Scientist: The target is RaiA, a ribosome-associated translation inhibitor from a Candidatus Moranbacteria bacterium. Its sequence is: MNIEFYHKNITSLGDATRAYVEEKLEALEKQTDIRDASVDIAQNKDGMFVMHVTVRAASGTEYNAEETQESVNACVDIIQDELRTQIRRDREKTRDLKRRGGRSLKKKMTIDTNARF

The starting design is an 80-residue minibinder: SPEYEERIQELMRQLRRLMTPQDFRELQRTMERAREYYERRPPPPPEEEDDDYYEEDEEDYYRSALRFLRRLLRRALRNQ

Structure prediction before any mutation:
Amino acid sequence: MNIEFYHKNITSLGDATRAYVEEKLEALEKQTDIRDASVDIAQNKDGMFVMHVTVRAASGTEYNAEETQESVNACVDIIQDELRTQIRRDREKTRDLKRRGGRSLKKKMTIDTNARF
Amino acid sequence: SPEYEERIQELMRQLRRLMTPQDFRELQRTMERAREYYERRPPPPPEEEDDDYYEEDEEDYYRSALRFLRRLLRRALRNQ
């Protein structure tokens, strides 16, 4: 999958840190087919790292997680767990919709205006 | 397992030759943090009815470390 890095208030990641982030995010491909991921990393005034990750599946679904931790590695460890949970919950939803006798997802989306996103 | 630890040590020795001292120290810190993460894995919270979450993605430190180090070594050798 393609991973794009965007840095704010830092100039670069070391090679080991970048590779660790890439490895942790690429492991998500075991759960679903992923097109790309976007990684935003900033350092705040307290020296904490704020990481935001957007993963876009081949289905078009986007998964998002954000964490603030003392290191980039800690951020991505937690974000990976959060994204795995989101992907699993989405897969369970999709399986349930299929099992309802093939009634379309469009019908369910039309009825539930509160879940318009 | 002694076999996995030996393989990790071999990869670390190879990477040490290909990296600056600064980059290698960063790698050592990365490995230490990863080990701590897998050793400290919190028990699943009771409200996370996602027991499958931990079981499905349960990967031990050694498999994760070997995959990471092999990737890093391939990258370093490509830049030789």

Where does it sit?

Colleague: Its second and third helices lie against a helical face of RaiA. There the target offers a nonpolar patch of A16, A19 and Y20, bordered by acidic residues such as D15, E22, E23, E26 and D77. A long, acidic binder loop reaches toward the target's R84, R88 and R91. All structures and outcomes here are computed predictions rather than measurements, and real binding may differ.

Scientist: What happens with E26->A + D57->G + L72->Y?

Colleague: The binder's E26, in helix 2, rests against target G14 and A16 and hydrogen-bonds to T17. D57 in the loop grazes target Q31 and R84, while L72 in helix 3 brushes target D15 and A19. The combination is predicted to be harmful, so the starting design remains the parent sequence. The mutant has no reliable placement on the target. Losing the hydrogen bond may contribute, but the three effects cannot be separated.

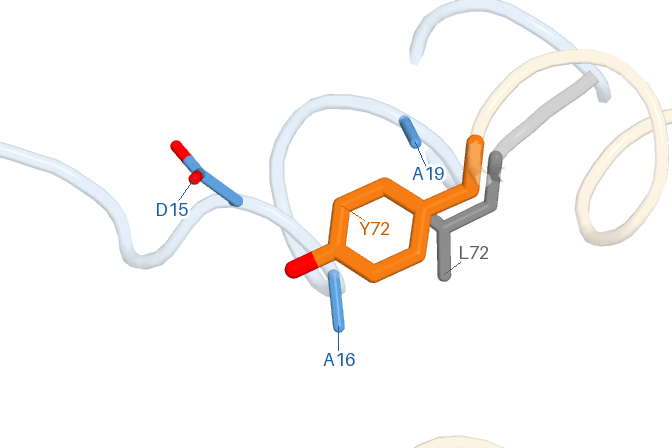
L72->Y is overlaid on the parent's pose, with the old side chain gray, the new one orange, and target D15, A16 and A19 blue. The close-ups each come from a single predicted structure, whose polar contacts are dashed; the discussion ignores those that don't recur across predictions.

Scientist: And T30->W + A34->I + Y37->S, all in helix 2?

Colleague: T30 and A34 both lean on target Y20, and T30 hydrogen-bonds to target N73. Y37 lies against target D77 and hydrogen-bonds to D81. By the model, this mutant is less likely to bind, and it is dropped. Its position is uncertain. Larger side chains might crowd Y20, and serine is probably too short to replace the tyrosine's contacts.

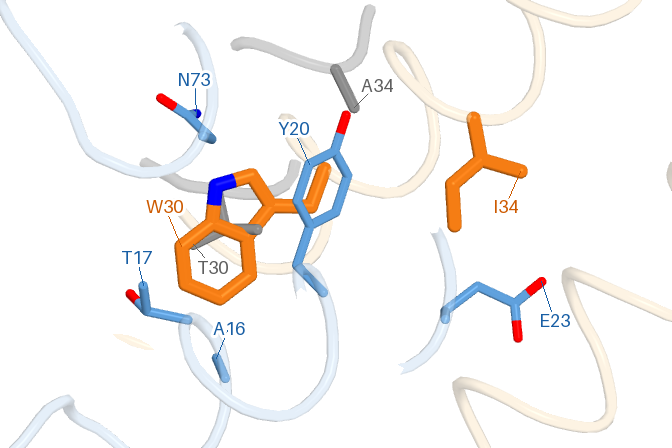
T30->W + A34->I is shown with target A16, T17, Y20, E23 and N73.

Scientist: What about R71->K?

Colleague: R71, in helix 3, forms salt bridges with target E23 and E26. Lysine is predicted to be harmless but no improvement, so arginine stays. Both bridges survive, and binder Y37 gains a hydrogen bond to the backbone of target D77. Positive charge seems to be the main requirement here.

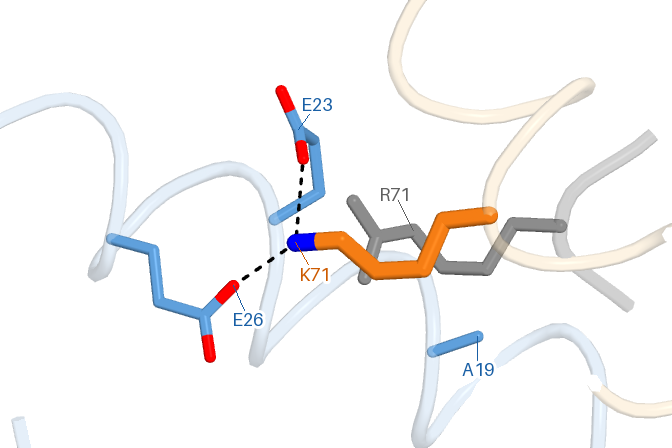
R71->K is shown beside target A19, E23 and E26.

Scientist: How does A34->Y + D52->L fare?

Colleague: A34 touches target Y20, and the loop's D52 sits near a like charge, target E92. The pair is predicted to be damaging and is not kept. No dependable bound arrangement emerges. Removing a repulsion ought to help, so a rigid tyrosine fitting poorly against Y20 is plausible, though neither substitution is seen alone.

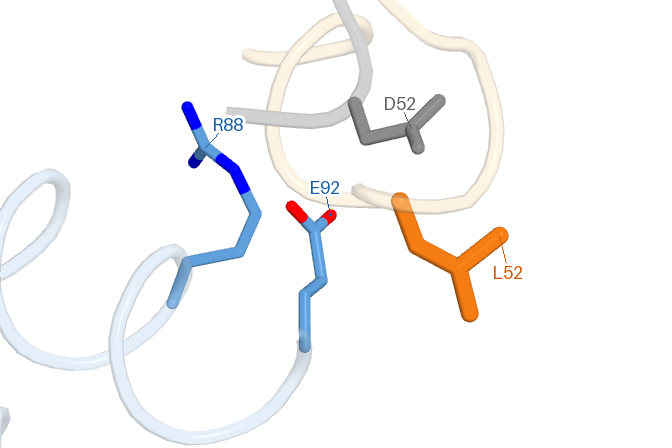
D52->L is superimposed on the parent's pose near target R88 and E92.

Scientist: What does D57->A do by itself?

Colleague: That loop aspartate makes only glancing contact with target Q31 and R84. Replacing it is predicted to be harmful, and D57 stays. The model can no longer place the binder with confidence. Such faint contacts do not explain this, although the aspartate might support the loop's shape or attract the arginine from a distance.

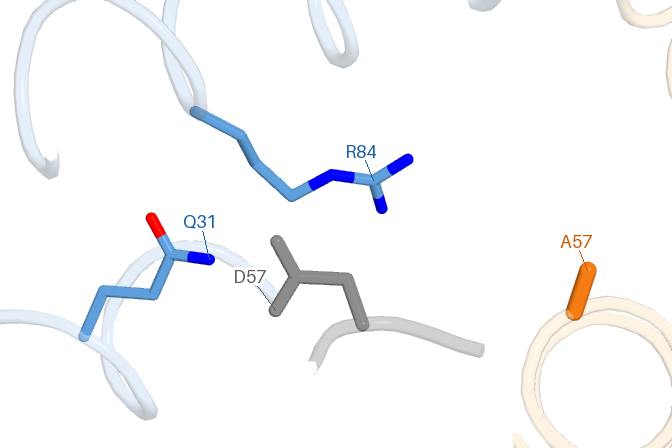
D57->A is laid over the parent's pose beside target Q31 and R84.

Scientist: And Y37->D + Y38->Q + F68->E?

Colleague: In helix 2, Y37 contacts target D77 and D81, and Y38 just reaches target K24. F68, in helix 3, covers target A19, Y20 and E23. The model makes this mutant less likely to bind, and it is set aside. It finds no convincing pose. The likely trouble is that aromatic packing disappears while new negative charges face an already acidic surface.

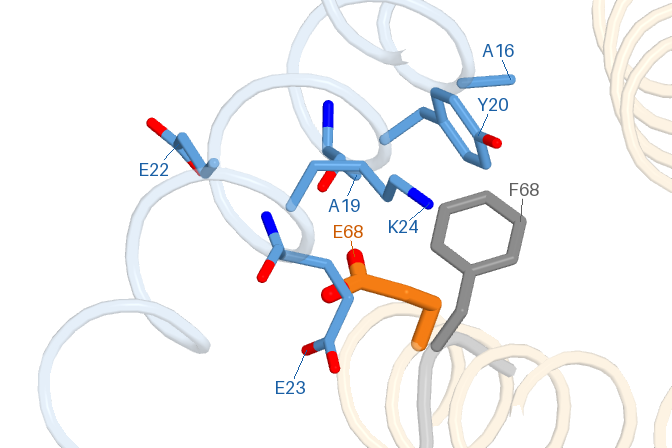
F68->E is overlaid on the parent's pose among target A16, A19, Y20, E22, E23 and K24.

Scientist: What about A76->V?

Colleague: A76 is in helix 3 and has no lasting contact with the target. Valine is predicted to be helpful, and it enters the parent sequence. It makes no steady contact either, but binder L72 now packs against target D15 and A19, and binder R71 against A19. The effect is presumably indirect, with the larger side chain adjusting how the helix sits.

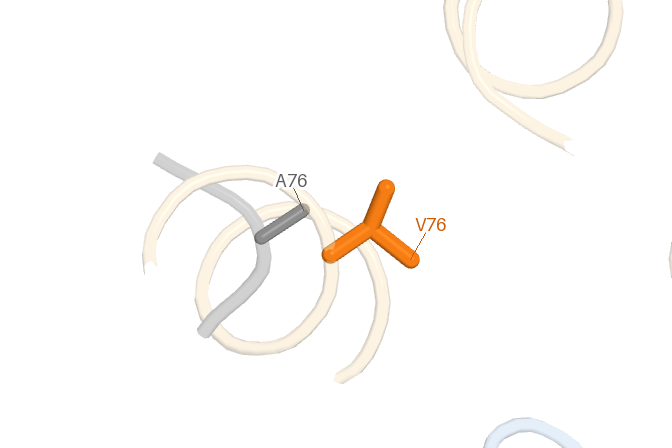
A76->V is shown with no target residue near enough to draw.

Scientist: On that background, what comes of R33->S + R67->I + L72->N?

Colleague: R33, in helix 2, touches target S71. R67, in helix 3, packs and forms a salt bridge with target E23, though it is also near target K30. L72 lies over target D15, A16 and A19. This set is predicted to be severely damaging, so the parent sequence stands. No trustworthy pose remains. Losing a salt bridge while making a nonpolar contact polar could account for it.

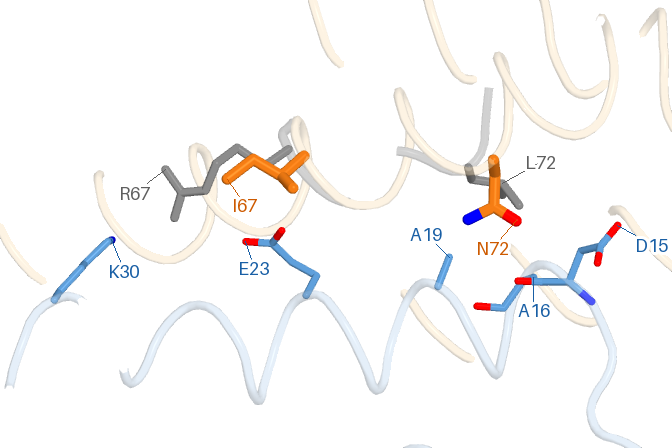
R67->I + L72->N is superimposed on the parent's pose with target D15, A16, A19, E23 and K30.

Scientist: How about R33->H + A34->M + F68->W?

Colleague: R33 touches target S71, A34 meets target Y20, and F68 now spans target A16, A19, Y20 and E23. Together the substitutions are predicted to be highly advantageous, and all three are carried forward.

H33 nestles against target Y20, N73 and A74 and hydrogen-bonds to D77. M34 keeps the contact with Y20. W68 covers the same residues as phenylalanine and adds a hydrogen bond to the backbone of target A16, which its ring NH makes possible. Binder R71 also gains a salt bridge to target E22. Some contacts go: L27 with target A16, L72 with target A19, and Y38's hydrogen bond to target K24.

Packing combined with hydrogen bonding probably suits this patch and its polar rim. Flexible methionine may also fit where branched isoleucine or rigid tyrosine would struggle, but no one substitution can be credited.

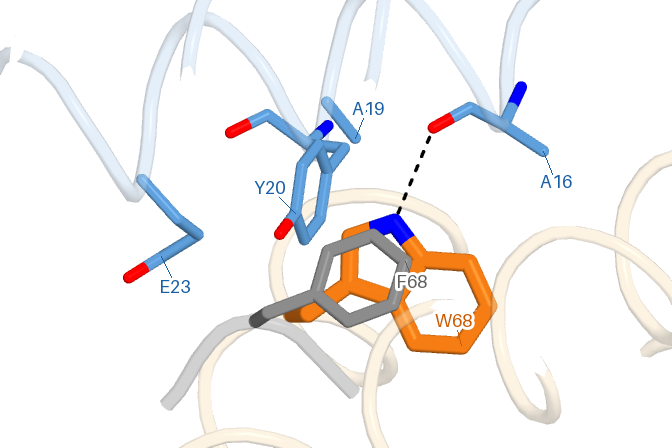
F68->W is shown against target A16, A19, Y20 and E23.

Scientist: What does E48->K do?

Colleague: E48 is a loop residue with no regular partner on the target. The charge reversal is predicted to be tolerated, without benefit, and is not adopted. Lysine finds no partner either, which probably explains the indifference.

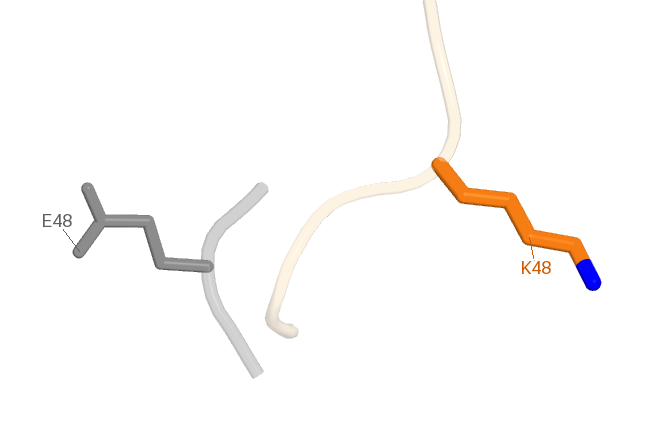
E48->K is shown with the parent laid onto the mutant's pose and no target residue within drawing range.

Scientist: And L27->A + R75->A?

Colleague: L27, in helix 2, now only skims target A16. R75, in helix 3, lies against target D15 and R18, forming a salt bridge with the first but sharing the second's charge. This mutant is more likely to bind, by the model, and becomes the parent sequence. A27 still skims A16, A75 has no steady contact, and binder N79 gains a hydrogen bond to D15. Relieving repulsion while D15 finds another partner may be the reason, though the smaller residue at 27 could contribute.

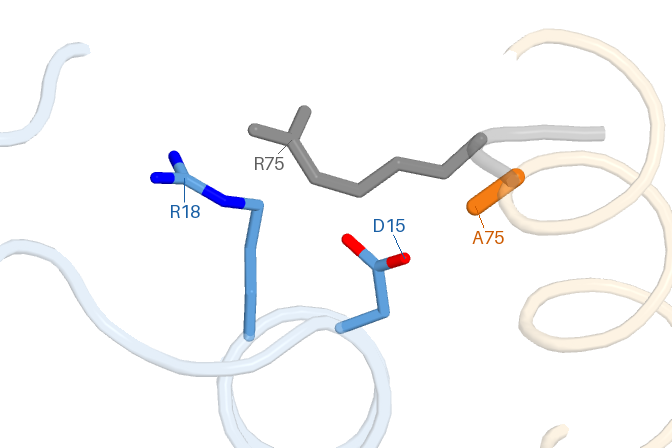
R75->A is shown beside target D15 and R18.

Scientist: What happens with L72->D?

Colleague: The leucine rests on target D15 and A16. Aspartate is predicted to be very harmful, so leucine is retained. D72 still touches A16, but its contact with D15 is gone, as are N79's hydrogen bond to D15 and H33's packing on target A74. New polar links from binder Y37, D60 and S64 to target D81, K30 and E23, respectively, do not compensate. The carboxylate probably repels D15 and suits the nonpolar patch poorly.

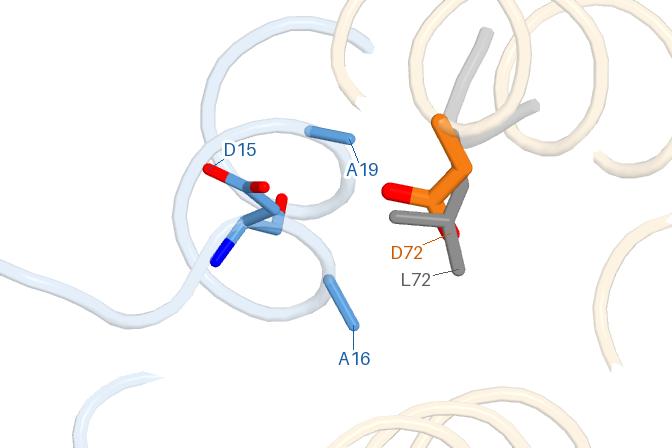
L72->D is shown with target D15, A16 and A19.

Scientist: What about E47->D + Y54->Q + E59->D, in the loop?

Colleague: E47 has no stable contact, Y54 grazes target R91, and E59 grazes target K30. The changes are predicted to be neutral, leaving the parent sequence as it is. Neither D47 nor Q54 holds on to the target, while D59 forms a salt bridge with K30. A bridge from a presumably mobile loop may be worth little.

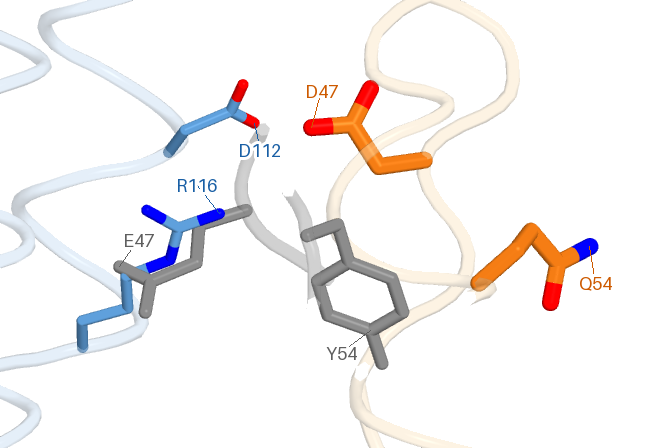
E47->D + Y54->Q is shown with target D112 and R116, with the parent laid onto the mutant's pose.

Scientist: And Q22->A + Y53->A + E55->L?

Colleague: Q22, in helix 2, has no persistent target contact. In the loop, Y53 lies against target R91 and E55 brushes target Q31. By the model, binding is about as likely as before, and the mutant is not kept. None of the new residues engages the target steadily, suggesting that those loop contacts are dispensable.

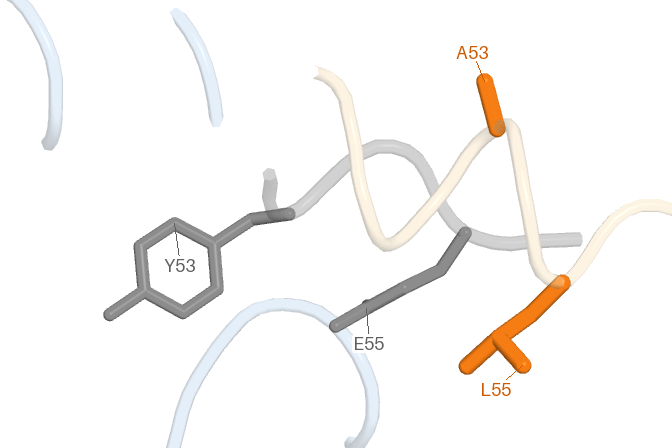
Y53->A + E55->L is shown with the parent overlaid on the mutant's pose and no target residue close enough to draw.

Scientist: How does E56->Y fare?

Colleague: E56, also in the loop, leans on target R84. Tyrosine is predicted to be harmless, with no gain, so glutamate stays. The contact disappears, but binder R41 also ceases to sit near the like-charged R84. The two effects may cancel, or both may be minor.

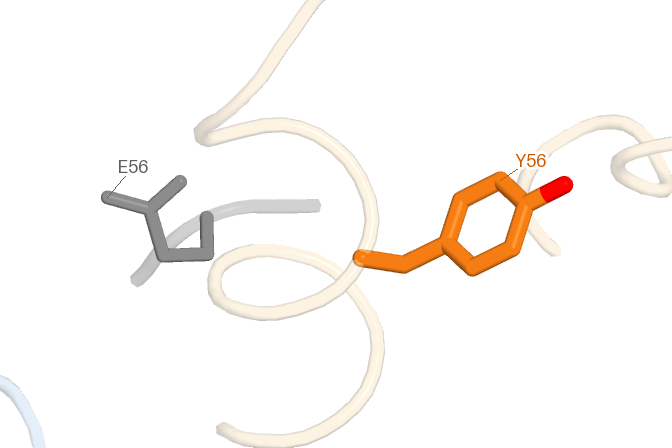
E56->Y is shown with the parent superimposed on the mutant's pose and no target residue in drawing range.

Scientist: What about E55->L alone?

Colleague: E55 only just reaches target Q31. The substitution is predicted to be tolerated, and the parent sequence is unchanged. Leucine makes no lasting contact, again suggesting that this position contributes little.

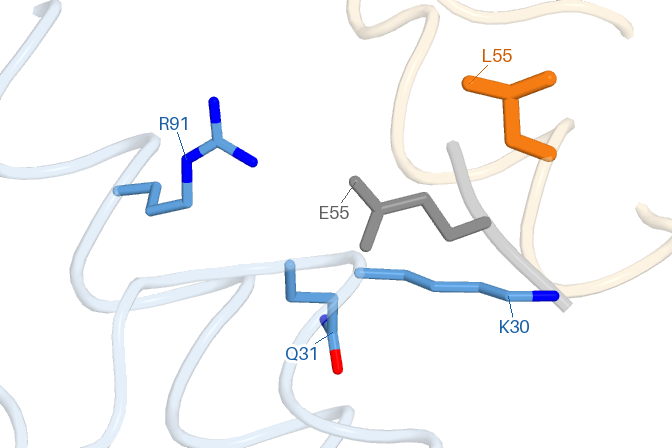
E55->L is shown with target K30, Q31 and R91.

Scientist: Which design comes out best overall?

Colleague: The one carrying L27->A + R33->H + A34->M + F68->W + R75->A + A76->V. By the model, it is far more likely to bind than the starting design, and its interface is predicted with confidence. Its sequence is: SPEYEERIQELMRQLRRLMTPQDFREAQRTMEHMREYYERRPPPPPEEEDDDYYEEDEEDYYRSALRWLRRLLRAVLRNQ

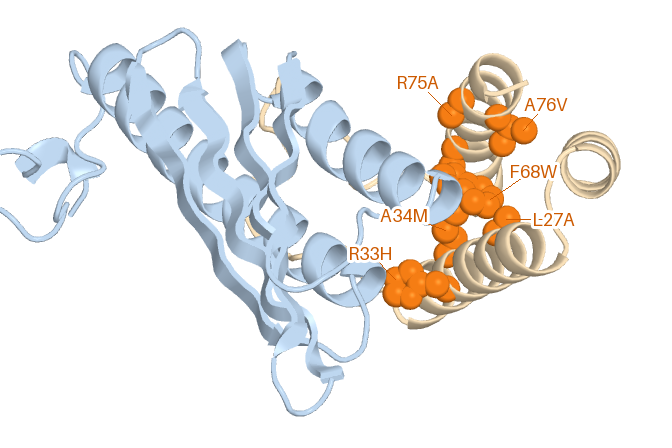
The final complex is shown with the target pale blue, the binder pale orange, and side chains that differ from the start as orange spheres.

Scientist: So what does this target want from a binder?

Colleague: The predictions favor two helices covering the target's A16, A19 and Y20. Binder T30, H33 and M34 gather around Y20, W68 supplies a broad ring with a hydrogen-bond donor, and L72 adds aliphatic packing. Around them, binder E26, H33 and N79 hydrogen-bond to target T17, D77 and D15, respectively, and Y37 rests on D77. Positive side chains at binder positions 67 and 71 complement the target's E22, E23 and E26. Alanines at 27 and 75 are favored as a pair, as is valine at 76, away from direct contact.

The predictions argue against an acid at 72 and, less directly, against trading the interface aromatics for acidic or small polar residues. Much of the binder's loop accepts substitutions without gain, but D57 is best retained despite its faint contacts.